# A helical minibinder and its interface with YdzF

Target, the putative HTH-type transcriptional regulator YdzF from Actinomycetes: MRGLAEPQCPVDTAMGVLSGRWKGSILWRLHENGAMRPGELRREISGVSEAVLLRQLAELVDDGLVVRTDHGTWPLHVSYEISEYGATAGPLVEQLCAWGRAHQARIG

Starting design, a minibinder of 92 residues: SDAAARSYVDQIEDLARRSSNAHVIALGEEAVKIGRQVLANEGDLQEQLNDLSDLADIAQYHARHAEDENDKAQLERLMILISELLAELRAR

Co-folded model of the target and the binder:
Amino acid sequence: MRGLAEPQCPVDTAMGVLSGRWKGSILWRLHENGAMRPGELRREISGVSEAVLLRQLAELVDDGLVVRTDHGTWPLHVSYEISEYGATAGPLVEQLCAWGRAHQARIG
Amino acid sequence: SDAAARSYVDQIEDLARRSSNAHVIALGEEAVKIGRQVLANEGDLQEQLNDLSDLADIAQYHARHAEDENDKAQLERLMILISELLAELRAR
Repeated sequence: MRGLAEPQCPVDTAMGVLSGRWKGSILWRLHENGAMRPGELRREISGVSEAVLLRQLAELVDDGLVVRTDHGTWPLHVSYEISEYGATAGPLVEQLCAWGRAHQARIG
Repeated sequence: SDAAARSYVDQIEDLARRSSNAHVIALGEEAVKIGRQVLANEGDLQEQLNDLSDLADIAQYHARHAEDENDKAQLERLMILISELLAELRAR
């Protein structure tokens, strides 16, 4: 940024973590369903490609919101689940979904 | 299409055959095996697609942690090829 930097608003920080077309949906599904394999998540989230999903999952793991577990069985079995810290965002995601549904009904 | 899926399987097989990286070889050989089973309509399709997704995930994991540039490029290529194979198999 070429101008003077301003302190980031906490809402902007939260949206930055959840930004990206797919991260909210991933967190919602893991919140609802518990641990899931990448292929199971792919089926639950309409329109996402395998490569995009895997990159989004890696970013959520790097941010500490999701835990990746390699179960060590050949062929290797991998699962993702919401972390203890990520679970604190669960109520937020739930409220966003509820608001989104209400808004869709209002304009629809 | 089946022809596109067979092409991706062949490309994965070629990548694995030419590689000296143990992960590329092992993951590629398993992806080829599963891809051919699906194309022959053998086995449990949903489980096979899940297994291919796991293999793509593992390839990405090793690519992110690879120290050697050539190994990283091969692992990334493998992940992309498995992802493209999955797209074709899911469209069947």

The target's site combines nonpolar side chains (P38, L54, W74, L76, V78) with basic ones (R37, R42, R43, R68) and the acids E50 and D62. The binder lays helix 3 across this surface, with helix 4 alongside and helix 2 at the edge. Every structure here is predicted, and every binding outcome is computed from those structures rather than measured. Each mutant is made from, and compared with, the best design so far, initially the starting design.

## Helix 3 and the face around target R37

For the mutant combining A26R, D54G and L55V, predicted binding deteriorates sharply. Binder D54 originally forms a salt bridge with target R37, while A26 and L55 make no consistent contact. The mutant cannot be placed reliably on the target. Glycine removes a charge and tends to destabilize helices, a plausible cause, although any of the three mutations could contribute.

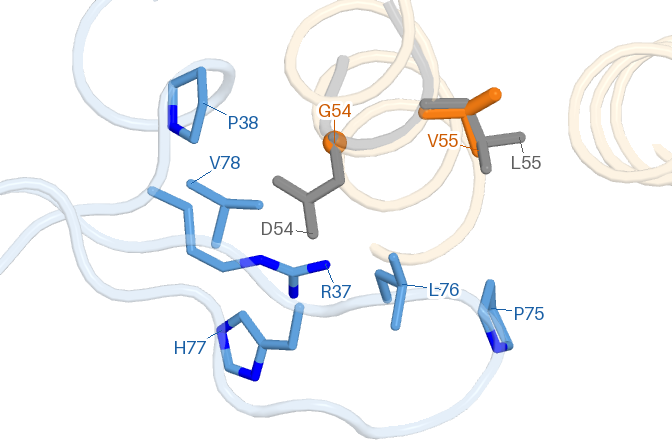
Binder D54G and L55V overlaid on the earlier pose near target R37, L76 and V78, with old side chains gray, new ones orange and target residues blue. Throughout, dashed lines are the polar contacts of just the one model drawn; a bond that most other predictions lack is treated as absent in the text.

With D51Q, the binder is predicted to hold the target less firmly. Binder D51 also pairs with target R37. The neutral glutamine instead rests against target L54, in a different binding pose, which suggests that the charge helps orient the starting design.

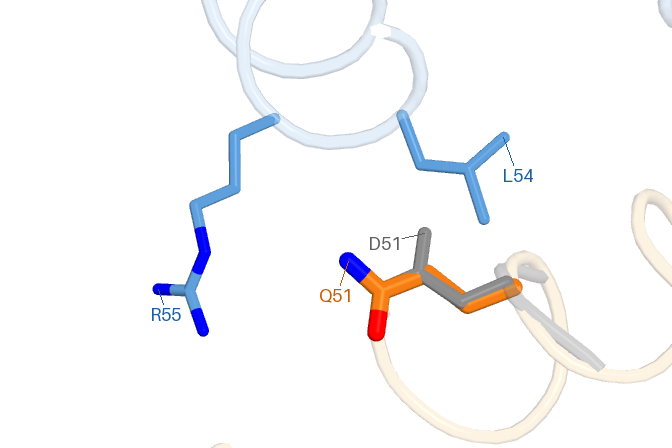
Binder D51Q near target L54 and R55, with the old binder overlaid on the new pose.

After N50W, D57L and Q60L, the binder is expected to hold on far more loosely, and its position becomes uncertain. Binder N50 originally hydrogen-bonds to target R43, and Q60 to the backbone of target L54. Binder D57 nestles among target P38, L54 and V78, forming a salt bridge with R68 and a hydrogen bond with Y80. Leucine can make neither bond, though its share of the loss is not isolated.

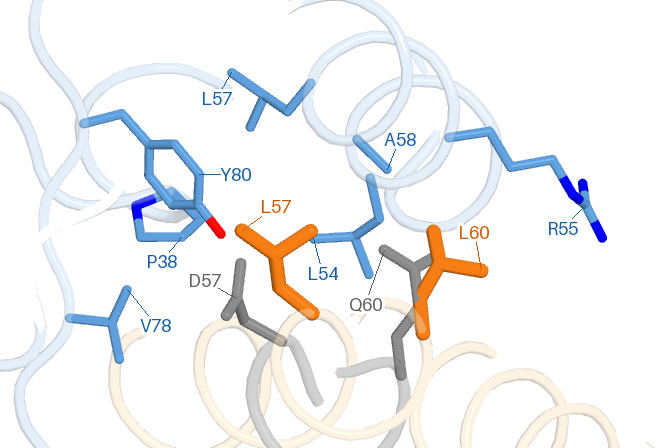
Binder D57L and Q60L beside target P38, L54, V78 and Y80.

The combination Q46Y, E47W and I58V seems to hurt modelled binding badly. Before mutation, binder Q46 lies against target R43, E47 pairs with target R37, and I58 covers target L76 and V78. Afterward, no dependable arrangement emerges. Added aromatic bulk, a lost salt bridge and a smaller nonpolar side chain are all possible causes.

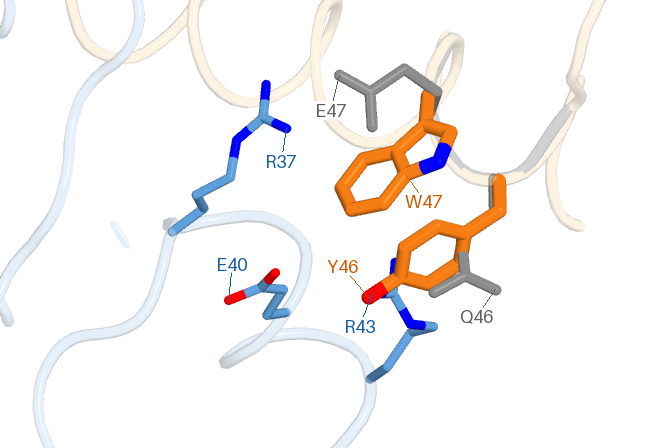
Binder E47W and Q46Y overlaid on the earlier pose near target R37, E40 and R43.

## Helix 3 and the target's strands

For D54E, D57P and I58M, the computed binding outlook is strongly negative. The original residues reach target R37, R68, Y80 and the L76–V78 patch, whereas the mutant has no well-defined placement. Glutamate keeps the charge and methionine stays nonpolar. Proline is therefore the leading suspect, since it removes the carboxylate of D57 and interrupts backbone hydrogen bonding in mid-helix, but it is not tested alone.

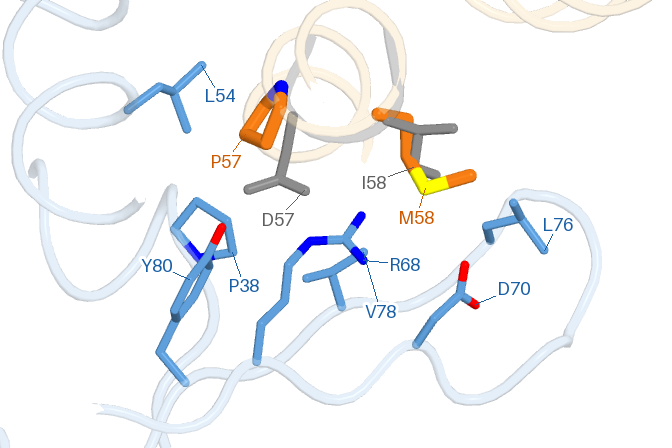
Binder D57P and I58M overlaid on the earlier pose near target R68, L76, V78 and Y80.

Placing K33R, I58G and Y61D in the best design so far shifts predicted binding very unfavorably. Binder K33 has no regular partner, but I58 meets target L76 and V78, and Y61 lies against target R68. The mutant's contacts cannot be assigned with confidence. Stripping away two large side chains probably costs both packing and helix stability. The starting design remains the reference.

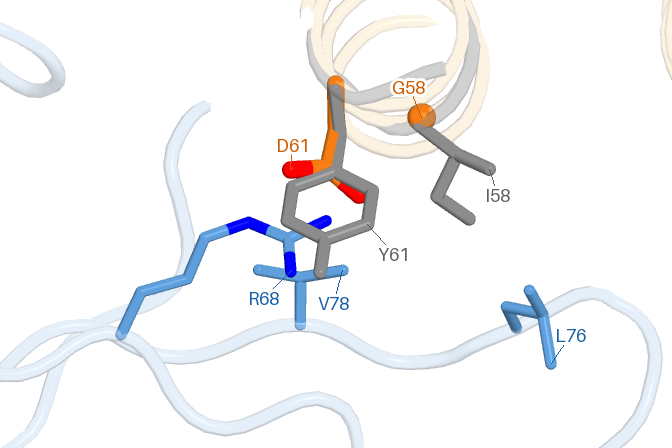
Binder Y61D and I58G overlaid on the earlier pose near target R68, L76 and V78.

## Helix 4 and target E50

For the R90P mutant, predicted binding improves. Binder R90 forms a salt bridge with target E50 but also presses against the positively charged target R42; proline makes no lasting contact. Relief of repulsion may outweigh the lost bridge in this background, and a proline so near the chain's end has little helix left to disrupt. R90P is carried forward.

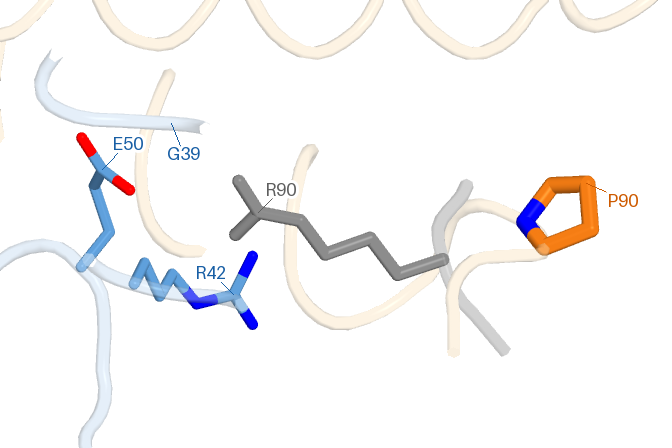
Binder R90P near target G39, R42 and E50.

With L86R, the modelled binder holds the target less firmly. Binder L86 sits against target E50, whereas arginine only grazes E50 and R42. An opposite charge nearby does not guarantee a salt bridge, and here the mutation appears to give up packing without gaining one.

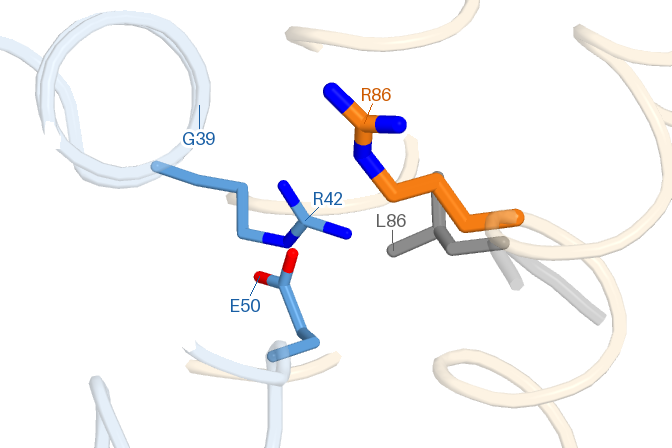
Binder L86R near target G39, R42 and E50.

After L86N, the binder is expected to hold on about as tightly as the best design so far. Asparagine replaces packing against target E50 with a hydrogen bond to it. Binder S83 also gains a hydrogen bond to E50, and binder D54 gains one to the backbone of target V78. These may simply offset the lost packing and the cost of taking polar groups out of water. L86 is retained.

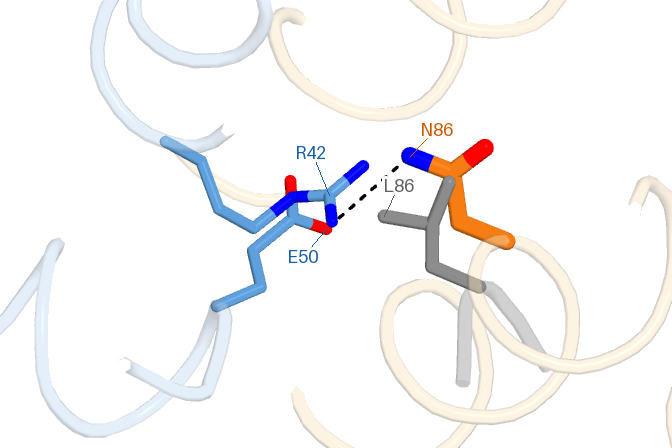
Binder L86N beside target R42 and E50.

## The helix 3 face near target R37 and R43

Together, N50Y, D54I and I80L seem to damage predicted binding severely. Binder N50 originally touches target R37 and hydrogen-bonds to R43, D54 pairs with R37, and I80 only brushes target A51 and R55. No convincing complex is obtained for the mutant. The result is consistent with the target's arginines preferring compact polar or acidic partners.

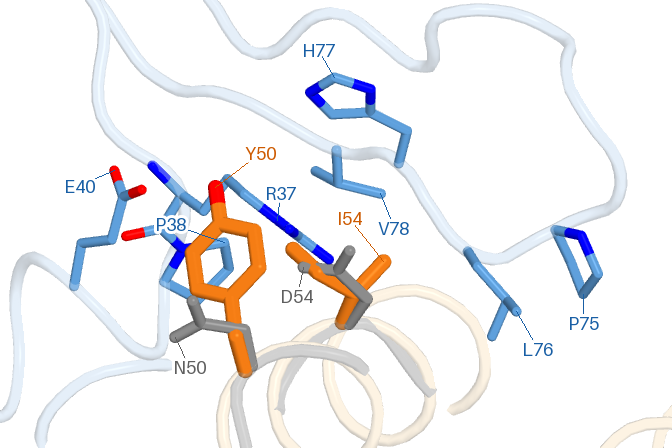
Binder N50Y and D54I overlaid on the earlier pose near target R37, E40 and V78.

The computed outlook for A26L, N50D and L55D is negative. Binder position 26 stays out of regular contact. D50 forms a salt bridge with target R43 but brings its negative charge close to target E40, and D55 keeps little of the leucine's contact with target L76. Repulsion and lost packing may together outweigh the new bridge.

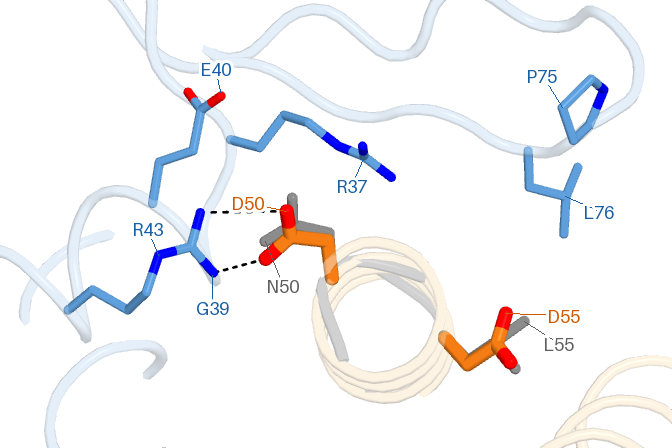
Binder N50D and L55D near target R37, E40, R43 and L76.

## Helix 2 and target W74

A26I, when placed in the best design so far, shifts predicted binding sharply for the worse. Binder A26 has no persistent target contact, yet the mutant cannot be positioned reliably, so contacts do not explain the loss. The earlier mutant containing A26L does keep a defined pose. Perhaps β-branched isoleucine fits this helix less well than alanine or leucine does.

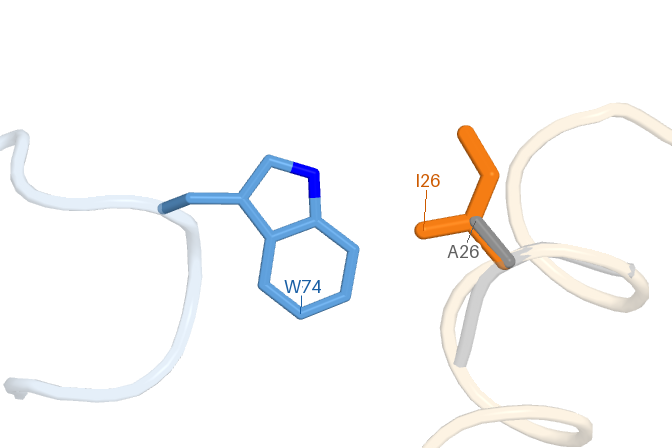
Binder A26I overlaid on the earlier pose near target W74.

For the E30G mutant, predicted binding persists essentially unchanged. Glycine gives up the contact with target W74, and binder S53 no longer rests on target P38. Both contacts appear dispensable in this setting. The best design so far still carries only R90P.

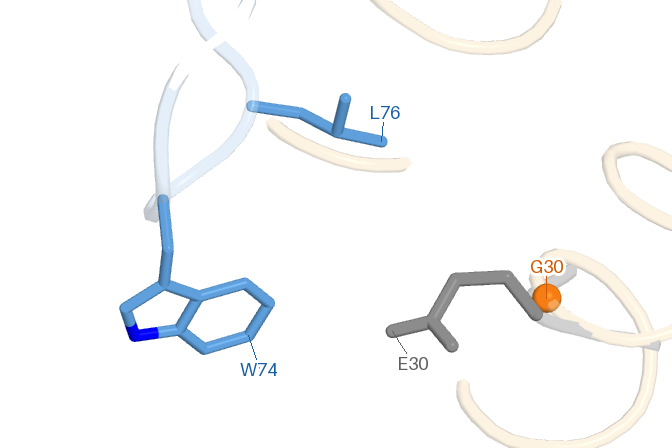
Binder E30G near target W74 and L76.

## Across helices 3 and 4

With D51Q, Q60I and P90R, the binder is predicted to hold the target more firmly, and all three mutations are carried forward. Binder Q51 loses the salt bridge and only skims target R37 and P75. I60 loses the backbone hydrogen bond to target L54 and keeps only a light touch there. The restored R90 pairs with target E50 and lies against R42, despite the nearby positive charges of R42 and R43. Binder S53 gains packing against target E50.

This mutant differs from the earlier D51Q mutant only by Q60I, so isoleucine appears to help when Q51 is present. Its sparse contact does not explain why, and its effect alongside D51 is untested.

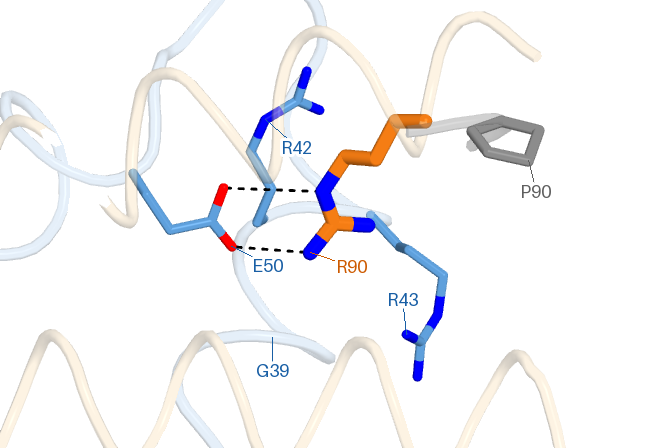
Binder P90R near target R42, R43 and E50.

After R64K, M79S and I80V, the binder is expected to hold on more loosely than the best design so far. Binder K64 preserves the salt bridge with target D62 but loses arginine's contact with A58. Binder M79 covers target A51 and L54, whereas serine scarcely reaches L54, and V80 loses a faint contact with target R55. Binder S53, D54 and L55 also lose packing against target E50, V78 and L76, respectively. The smaller side chains seem collectively to loosen the fit.

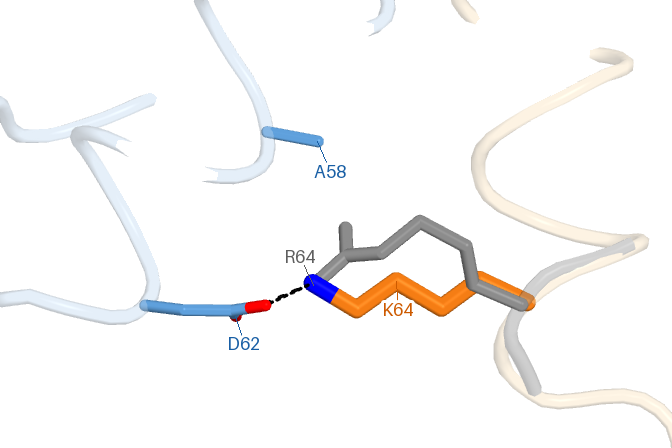
Binder R64K beside target A58 and D62.

The set E47Q, N50Q and D54W seems to hurt computed binding greatly. The salt bridges from binder positions 47 and 54 to target R37 disappear, as does the hydrogen bond from position 50 to target R43. Instead, Q47 leans on target W74, W54 meets W74 and H77, and Q50 only grazes R37 and W74. Binder I60 settles against target L54 and R55, while binder E30 and S53 lose packing. The new contacts apparently cannot replace the polar network around the arginines.

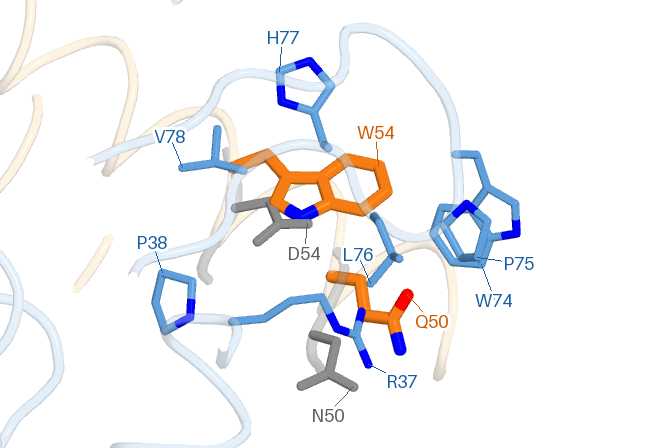
Binder D54W and N50Q near target R37, W74 and H77.

## The whole interface

The best design overall differs from the start by D51Q and Q60I, with arginine back at position 90, and its predicted binding is far better than the start's.

Final sequence: SDAAARSYVDQIEDLARRSSNAHVIALGEEAVKIGRQVLANEGDLQEQLNQLSDLADIAIYHARHAEDENDKAQLERLMILISELLAELRAR

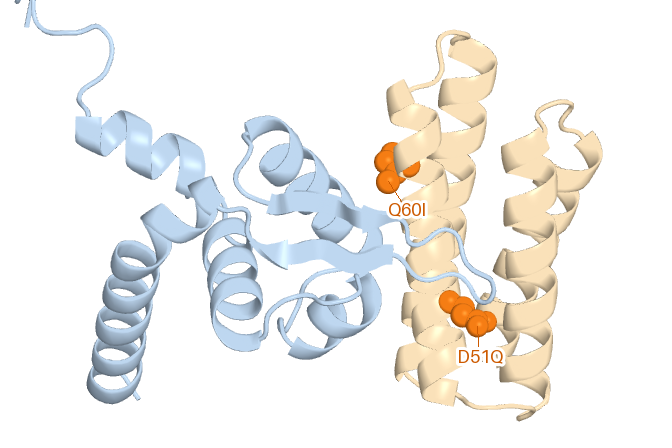
The final complex, with the target pale blue, the binder pale orange and the changed binder side chains, Q51 and I60, as orange spheres.

The predictions favor an intact helix 3 that presents acidic and polar groups to the target's arginines: E47 and D54 for target R37, neutral N50 for R43, and D57 for R68 and Y80. Around these, they favor substantial packing side chains, with binder L55 and I58 on the target's L76–V78 patch, Y61 against target R68, and M79 over target A51 and L54. Binder R64 supplies a positive partner for target D62. Most of this evidence comes from combined mutations, so it supports the pattern more firmly than any single residue.

Elsewhere on the binder, the predictions favor isoleucine at 60 together with glutamine at 51. They accept leucine or asparagine at 86, glutamate or glycine at 30, and proline or arginine at 90, depending on the background. They disfavor isoleucine at 26, arginine at 86, and combinations that remove the central acids, shrink the packing side chains, or put glycine or proline in the middle of helix 3.